Interviewer: The target is 26S proteasome non-ATPase regulatory subunit 8 from Eumalacostraca, possibly just one domain: MYELLGLDLLCLLAQNKVGEFHTTLEHLPPPAVTDNVYIRHPVAMEQYLMEGAYNKIYLAKGEVPAEGYKFFIEELLSTIREDIADCVENAYDRIRPEDIGKMLYLSSTKEILKYCETRGWQVGVGVLS

The starting design is a 63-residue minibinder: SSKEKLEKEYEKYSKIFYKLIRRVEKLKKEGSKESEKEAKRAYKEALKILKIAVKILKKILKQ

Here is the predicted structure of the unmutated complex.
């Protein structure tokens, strides 16, 4: 029963609507927030976001409580990846593709090159415009 | 009975929501420009359905 509510909470995080996230939690019975696996999961994701522990969010893709959670975790990671990429673009003129992969949580050369193409980053000696 | 009607309505929207999400995933795998546009439309509809389902759930929880 709480499965779709948990998905809504993840969706709010992916949209950077942290205020609505907390307001939604406030409307729940306290036992649901503490004991329900479908609600505890997005609460943990929000904590990881506040800590900047993005690696823990990436790892959470492998252990989800229900169908659809992986999809919205991927949406959340896409938002985080864009934020990190903006910071990288502002901080660096050149960076190695392997370092980009580690920072953006992209696991293969194909993914890295595809992402660089999407951002308009030129791939040559280094990566970036 | 009123709670039972709300629970049946919730399950209806839950099924619609998951059908839309699976459609979005399929369209993203196809990768064409047209498929991606349709995936965005299906995703927006899925979010509308999710909000409806959550509103129904909140009514159930007040009972």

Where do they meet?

Designer: Two binder helices cover a mostly helical, hydrophobic site including the target's Leu4, Leu5, Leu7, Phe71 and Phe72, bordered by its acidic Asp8, Glu67 and Glu75. All structures and binding effects here are computed, not measured. Each mutant is compared with its parent, the best design so far.

Interviewer: Take I21V, K28R, V54A and L61E. In helix 1, Ile21 touches target Phe71 and Phe72, and Lys28 pairs with target Glu75. In helix 2, Val54 meets target Leu5 and Asp8, and Leu61 target Tyr2. Gain, loss or neutral?

Designer: A predicted loss, so the parent stays. The binder shifts pose, putting Val21 against target Leu4 and leaving Arg28 without a steady partner. Trimming hydrophobic side chains and adding a charge probably unsettles the original fit.

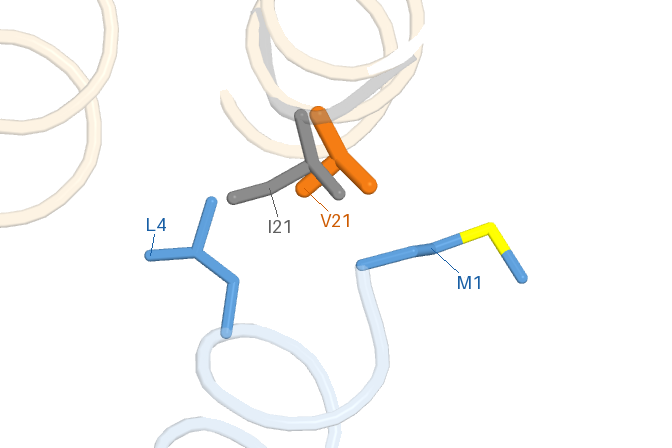
I21V near target Met1 and Leu4, with the old binder overlaid on the new pose; old side chains are gray, new ones orange and target residues blue. Each close-up shows one of several predicted models, with close polar atoms joined by dashes; some don't hold up in repeat predictions, and the text doesn't count them.

Interviewer: Do K28R, Y43K, L47I and A53G weaken or strengthen binding? Lys28 pairs with target Glu75, Tyr43 touches both target phenylalanines, Leu47 meets target Phe72, and Ala53 grazes target Leu4.

Designer: They strengthen predicted binding, and this becomes the parent. Arg28 and Lys43 both lie against target Phe71 and form salt bridges with Glu75, while Ile47 reaches target Cys11. Long, positively charged side chains plausibly suit an aromatic ring beside an acid, though no mutation is isolated.

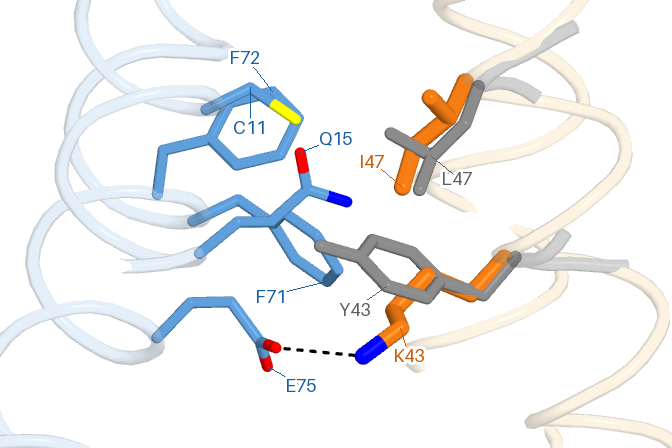
Y43K and L47I with target Cys11, Gln15, Phe71, Phe72 and Glu75.

Interviewer: What happens with E7Q, R28M and K43Q? Glu7 touches target Met1, and the other two share target Phe71 and Glu75.

Designer: Predicted binding decreases. Gln43 keeps target Phe71, but Gln7 and Met28 have no steady contacts. Losing both bridges to target Glu75 is a likely cause.

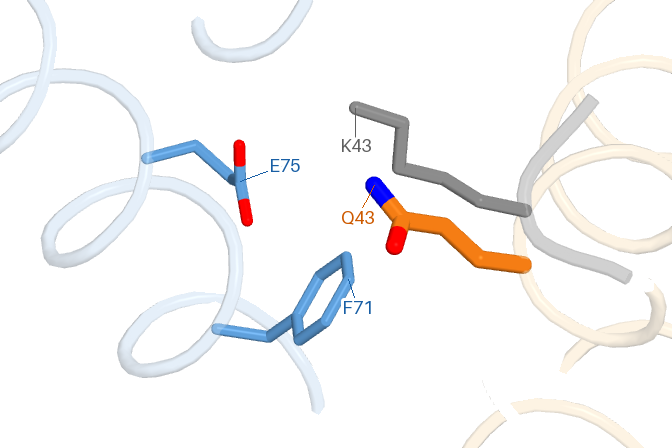
K43Q with target Phe71 and Glu75.

Interviewer: Do E7Q, F17W, R28Y and K51D reduce the hold? Besides those Glu7 and Arg28 contacts, Phe17 rests on target Leu7 and Phe72, and Lys51 pairs with target Asp8.

Designer: Yes, the predicted hold falls sharply, and no reliable pose emerges. Asp51 could repel target Asp8 and tryptophan could crowd the interface, but both are guesses.

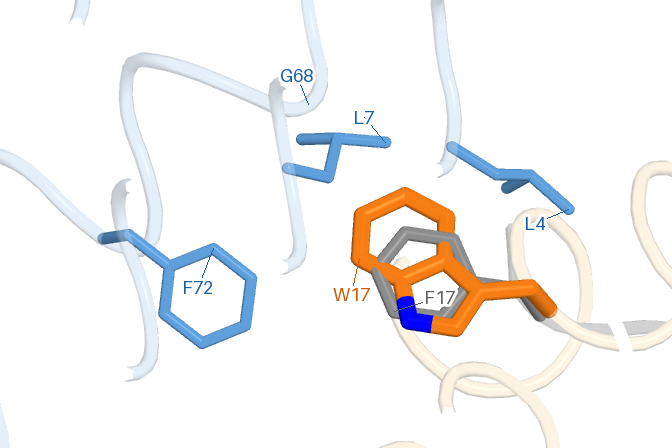
F17W with target Leu4, Leu7, Gly68 and Phe72.

Interviewer: How would you label I21W, L50F, K51N and L57V? On the target, Ile21 touches Phe71; Leu50 touches Leu4, Leu7, Asp8 and Phe72; Lys51 pairs with Asp8; and Leu57 covers Met1, Tyr2 and Leu5.

Designer: A large predicted loss, with the binder's placement uncertain. Bigger rings may not fit mid-interface, and asparagine cannot keep the salt bridge.

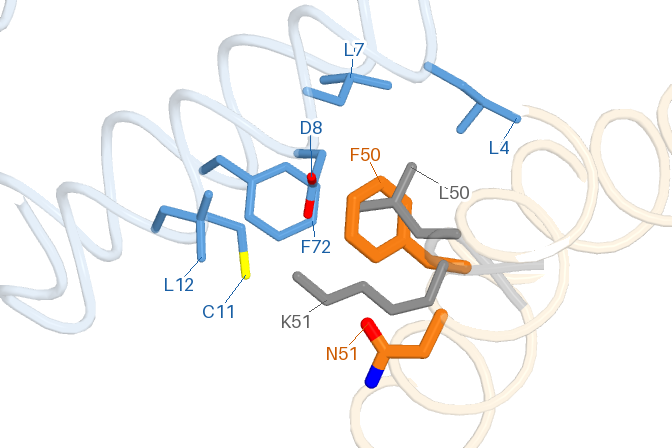
L50F and K51N with target Leu4, Leu7, Asp8, Cys11, Leu12 and Phe72.

Interviewer: Is binding weaker or stronger with V24T, K43L and L57M? Val24 and Lys43 touch target Phe71, Lys43 also bridges to Glu75, and Leu57 covers the target's Met1, Tyr2 and Leu5.

Designer: Neither; it's predicted to be about steady, so the parent stays. All three keep their packing partners. The bridge from position 43 seems dispensable here, perhaps because Arg28 remains.

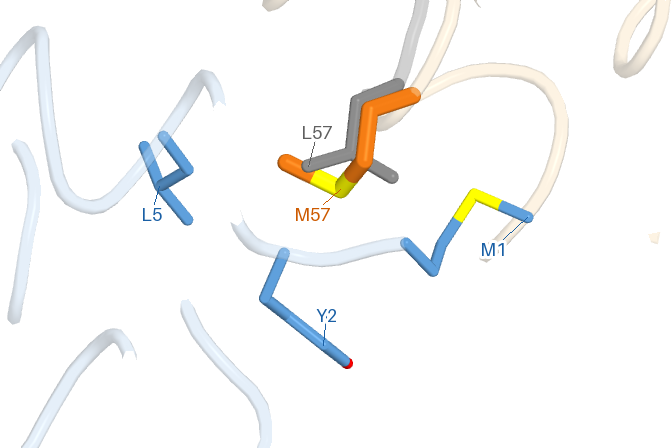
L57M with target Met1, Tyr2 and Leu5.

Interviewer: Arg22, in helix 1, forms a salt bridge with target Glu67. What follows from R22Y alone?

Designer: Predicted binding drops steeply. Tyr22 finds no lasting contact. With nothing else mutated, the charge pair with that target loop looks important.

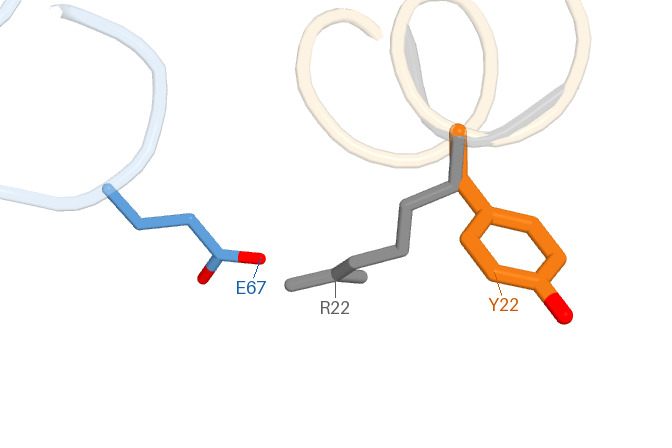
R22Y with target Glu67.

Interviewer: Lys58, in helix 2, has no steady target contact. Does K58F loosen the hold?

Designer: No, the modelled hold becomes firmer, making this the parent. Phe58 settles against target Leu5, His27 and Leu28. Its ring probably buries a largely nonpolar patch that lysine leaves unused.

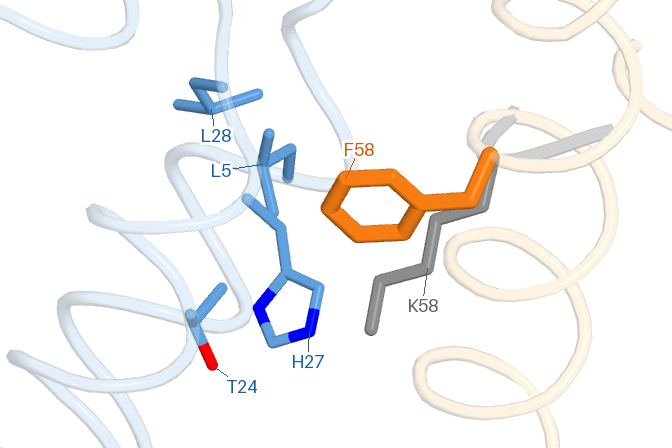
K58F with target Leu5, Thr24, His27 and Leu28.

Interviewer: Gain, loss or neutral for E11D, A42T and K59I? None of these positions steadily touches the target.

Designer: Neutral in the predictions, and they aren't kept. The replacements make no steady contacts either, which probably explains it.

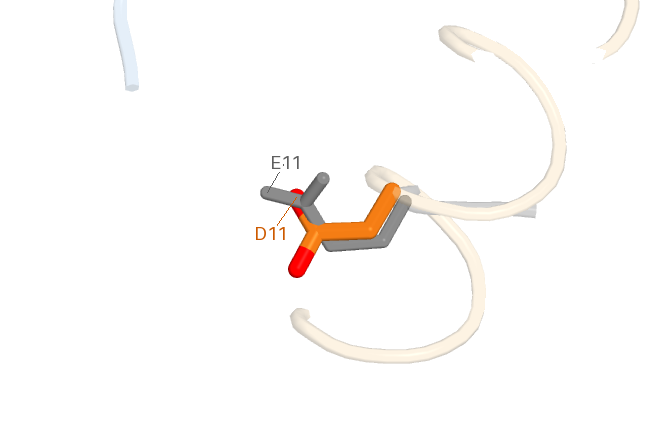
E11D, with no target residue close enough to draw.

Interviewer: Do E7Q, I21Q and K43R weaken or strengthen things? Glu7 brushes target Met1, Ile21 and Lys43 touch target Phe71, and Lys43 pairs with Glu75.

Designer: They weaken predicted binding. Arg43 keeps the bridge and Gln21 still meets target Phe71, but binder Arg28 leaves that ring. Polar glutamine may cover it less well than isoleucine.

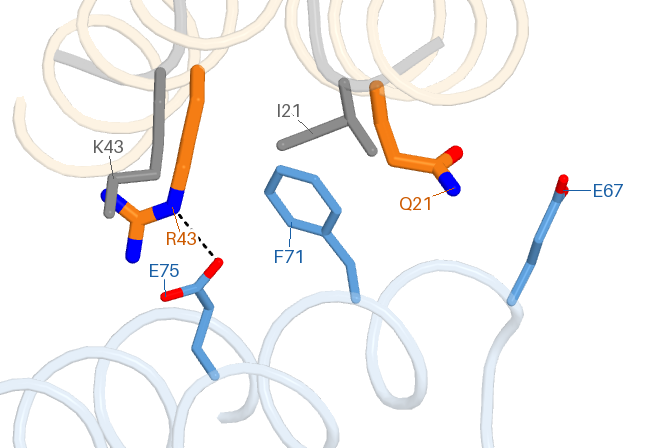
K43R and I21Q with target Glu67, Phe71 and Glu75.

Interviewer: What about S14Y, F17Y, G53V and F58M? Ser14 touches target Leu4 and Gly53 grazes it. Phe17 meets target Leu7 and Phe72, and Phe58 its new patch.

Designer: Computed binding decreases greatly. Tyr14, Tyr17 and Val53 all press on target Leu4, Met58 loses target Leu5, and binder Tyr10 loses its hydrogen bonds to the target backbone. Crowding around Leu4 may be responsible.

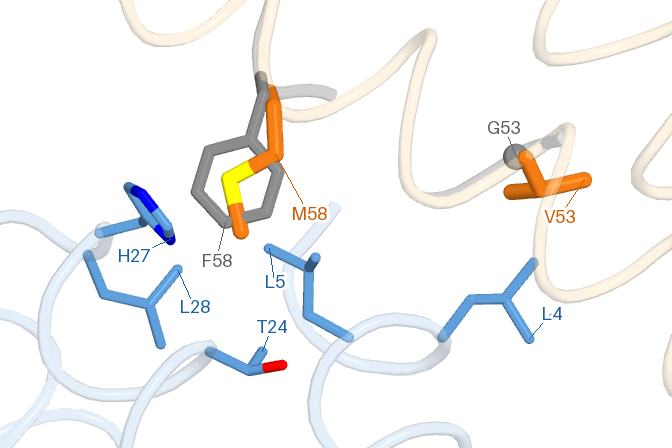
F58M and G53V with target Leu4, Leu5, Thr24, His27 and Leu28.

Interviewer: Is the hold reduced by E7M, F17L, V54L and L61M? On the target, Glu7 brushes Met1, Phe17 meets Leu7 and Phe72, Val54 meets Leu5 and Asp8, and Leu61 touches Tyr2.

Designer: Yes, in the predictions. Leu54 keeps its partners and Met61 adds target Pro29, but Leu17 only skims target Leu4 and Leu7, and binder Phe58 slips off Leu5. Both phenylalanines' packing may matter.

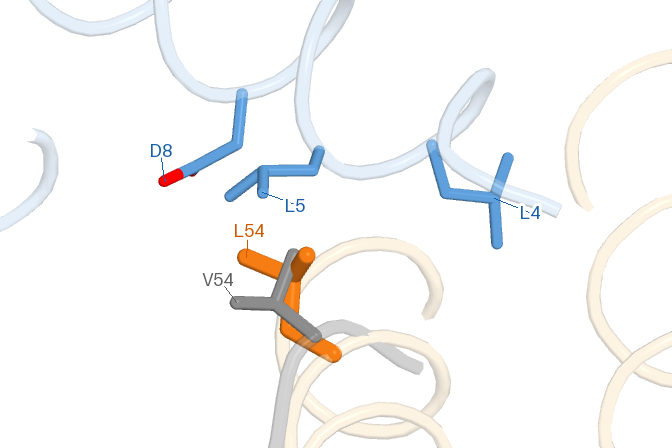
V54L with target Leu4, Leu5 and Asp8.

Interviewer: Label V24A, G53I and K62S. Val24 touches target Phe71, Gly53 grazes target Leu4, and Lys62 has no steady partner.

Designer: A predicted gain, and the new parent. Ala24 keeps target Phe71 and Ser62 stays free. Ile53 packs against target Leu4, as binder Phe17 and Tyr18 now do. Isoleucine may fill a gap and support the helix better than glycine. Valine here accompanied a large loss, though, so the companion mutations probably matter.

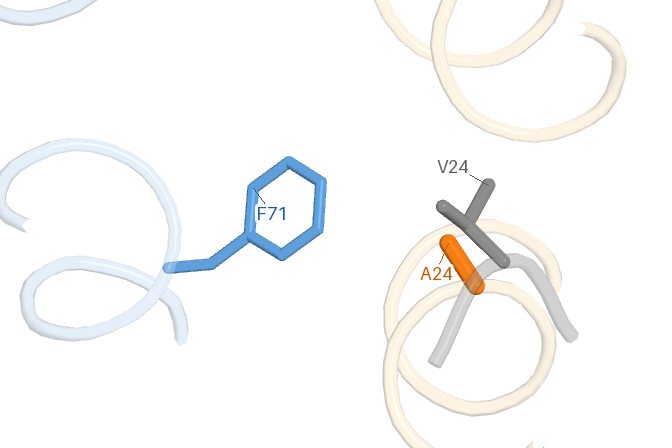
V24A with target Phe71.

Interviewer: Weaker or stronger with A24L, R28N and L61R? Ala24 and Arg28 touch target Phe71, Arg28 bridges to Glu75, and Leu61 lightly brushes target Tyr2 and its neighbors.

Designer: Weaker, as modelled. Leu24 keeps target Phe71 and Arg61 hydrogen-bonds to target Tyr2, but Asn28 hardly reaches Phe71 and loses the bridge, which may outweigh the new bond.

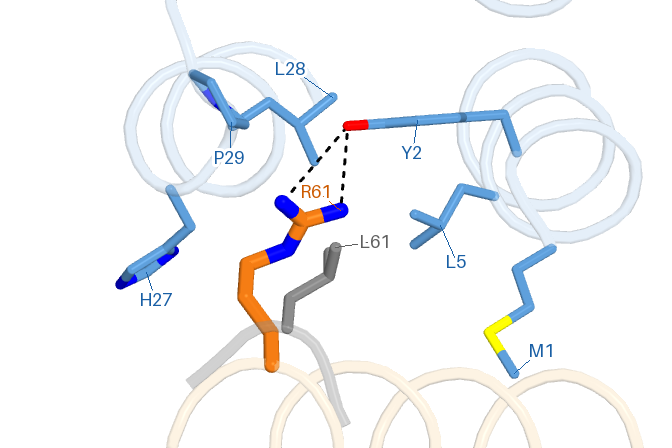
L61R with target Met1, Tyr2, Leu5, His27, Leu28 and Pro29.

Interviewer: What happens with L50H, L57I and F58D? On the target, Leu50 touches Asp8, Leu57 covers Met1 and Leu5, and Phe58 covers Leu5, Thr24, His27 and Leu28.

Designer: Predicted binding falls heavily, leaving no trustworthy pose. Polar histidine and charged aspartate probably suit these packing positions poorly.

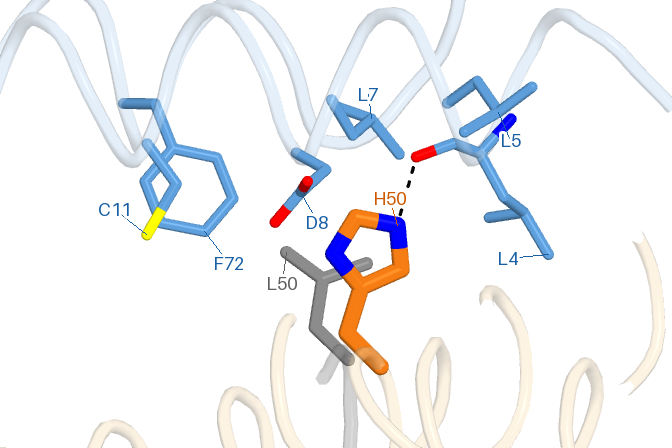
L50H with target Leu4, Leu5, Leu7, Asp8, Cys11 and Phe72.

Interviewer: Do A24T, L57F and S62A lessen the hold? Ala24 touches target Phe71, Leu57 target Met1 and Leu5, and Ser62 nothing steadily.

Designer: No, the predicted hold is essentially unaffected, so the parent stays. Thr24 keeps target Phe71, and Phe57 adds target Tyr2 and Leu28. The contacts don't explain why that brings no benefit.

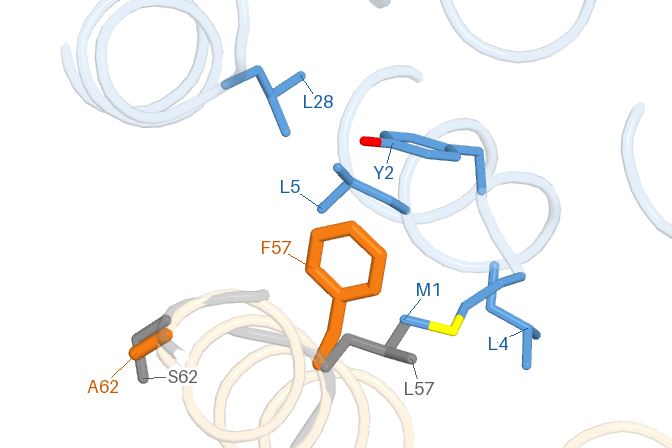
L57F and S62A with target Met1, Tyr2, Leu4, Leu5 and Leu28.

Interviewer: Gain, loss or neutral for Y18P, R28A, L57F and L61S? Tyr18 covers target Leu4, Leu7 and Glu67; the others contact the target as in the parent just described.

Designer: A large predicted loss. Phe57 keeps target Met1 and Leu5, but Pro18, Ala28 and Ser61 lack steady contacts. Proline may also distort helix 1.

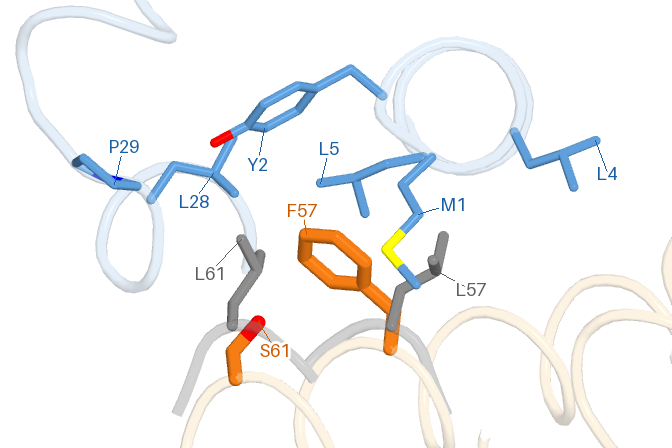
L57F and L61S with target Met1, Tyr2, Leu4, Leu5, Leu28 and Pro29.

Interviewer: Which design is best overall?

Designer: The one carrying V24A, K28R, Y43K, L47I, A53I, K58F and K62S. It has a confidently modelled interface and far better predicted binding than the start: SSKEKLEKEYEKYSKIFYKLIRRAEKLRKEGSKESEKEAKRAKKEAIKILKIIVKILFKILSQ

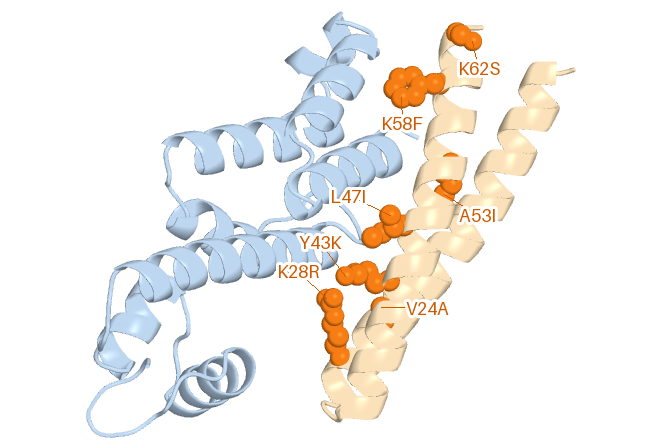
The final complex, target pale blue and binder pale orange, with side chains that differ from the start as orange spheres.

Interviewer: What does this target want from a binder?

Designer: The predictions favor a hydrophobic center with positive charges around it. Single mutations give the clearest evidence: arginine at binder position 22 for target Glu67, and phenylalanine at 58 for the patch around target Leu5, His27 and Leu28.

Combined mutations suggest keeping binder Arg28 for target Glu75 and Lys51 for target Asp8, with Lys43 more negotiable. They favor aromatic Phe17 and Tyr18 over target Leu4 and Leu7, Ile21 against the target's phenylalanines, and aliphatic side chains at binder positions 50, 53 and 54. Binder Tyr10 hydrogen-bonds to the backbone of target Met1, but is never varied. Position 24 tolerates small residues, and 57 accepts leucine, methionine or phenylalanine.

The predictions discourage removing the charges at 22, 28 or 51, putting polar groups or bigger rings at 17, 21 or 50, placing an acid at 58, and introducing proline into a binding helix.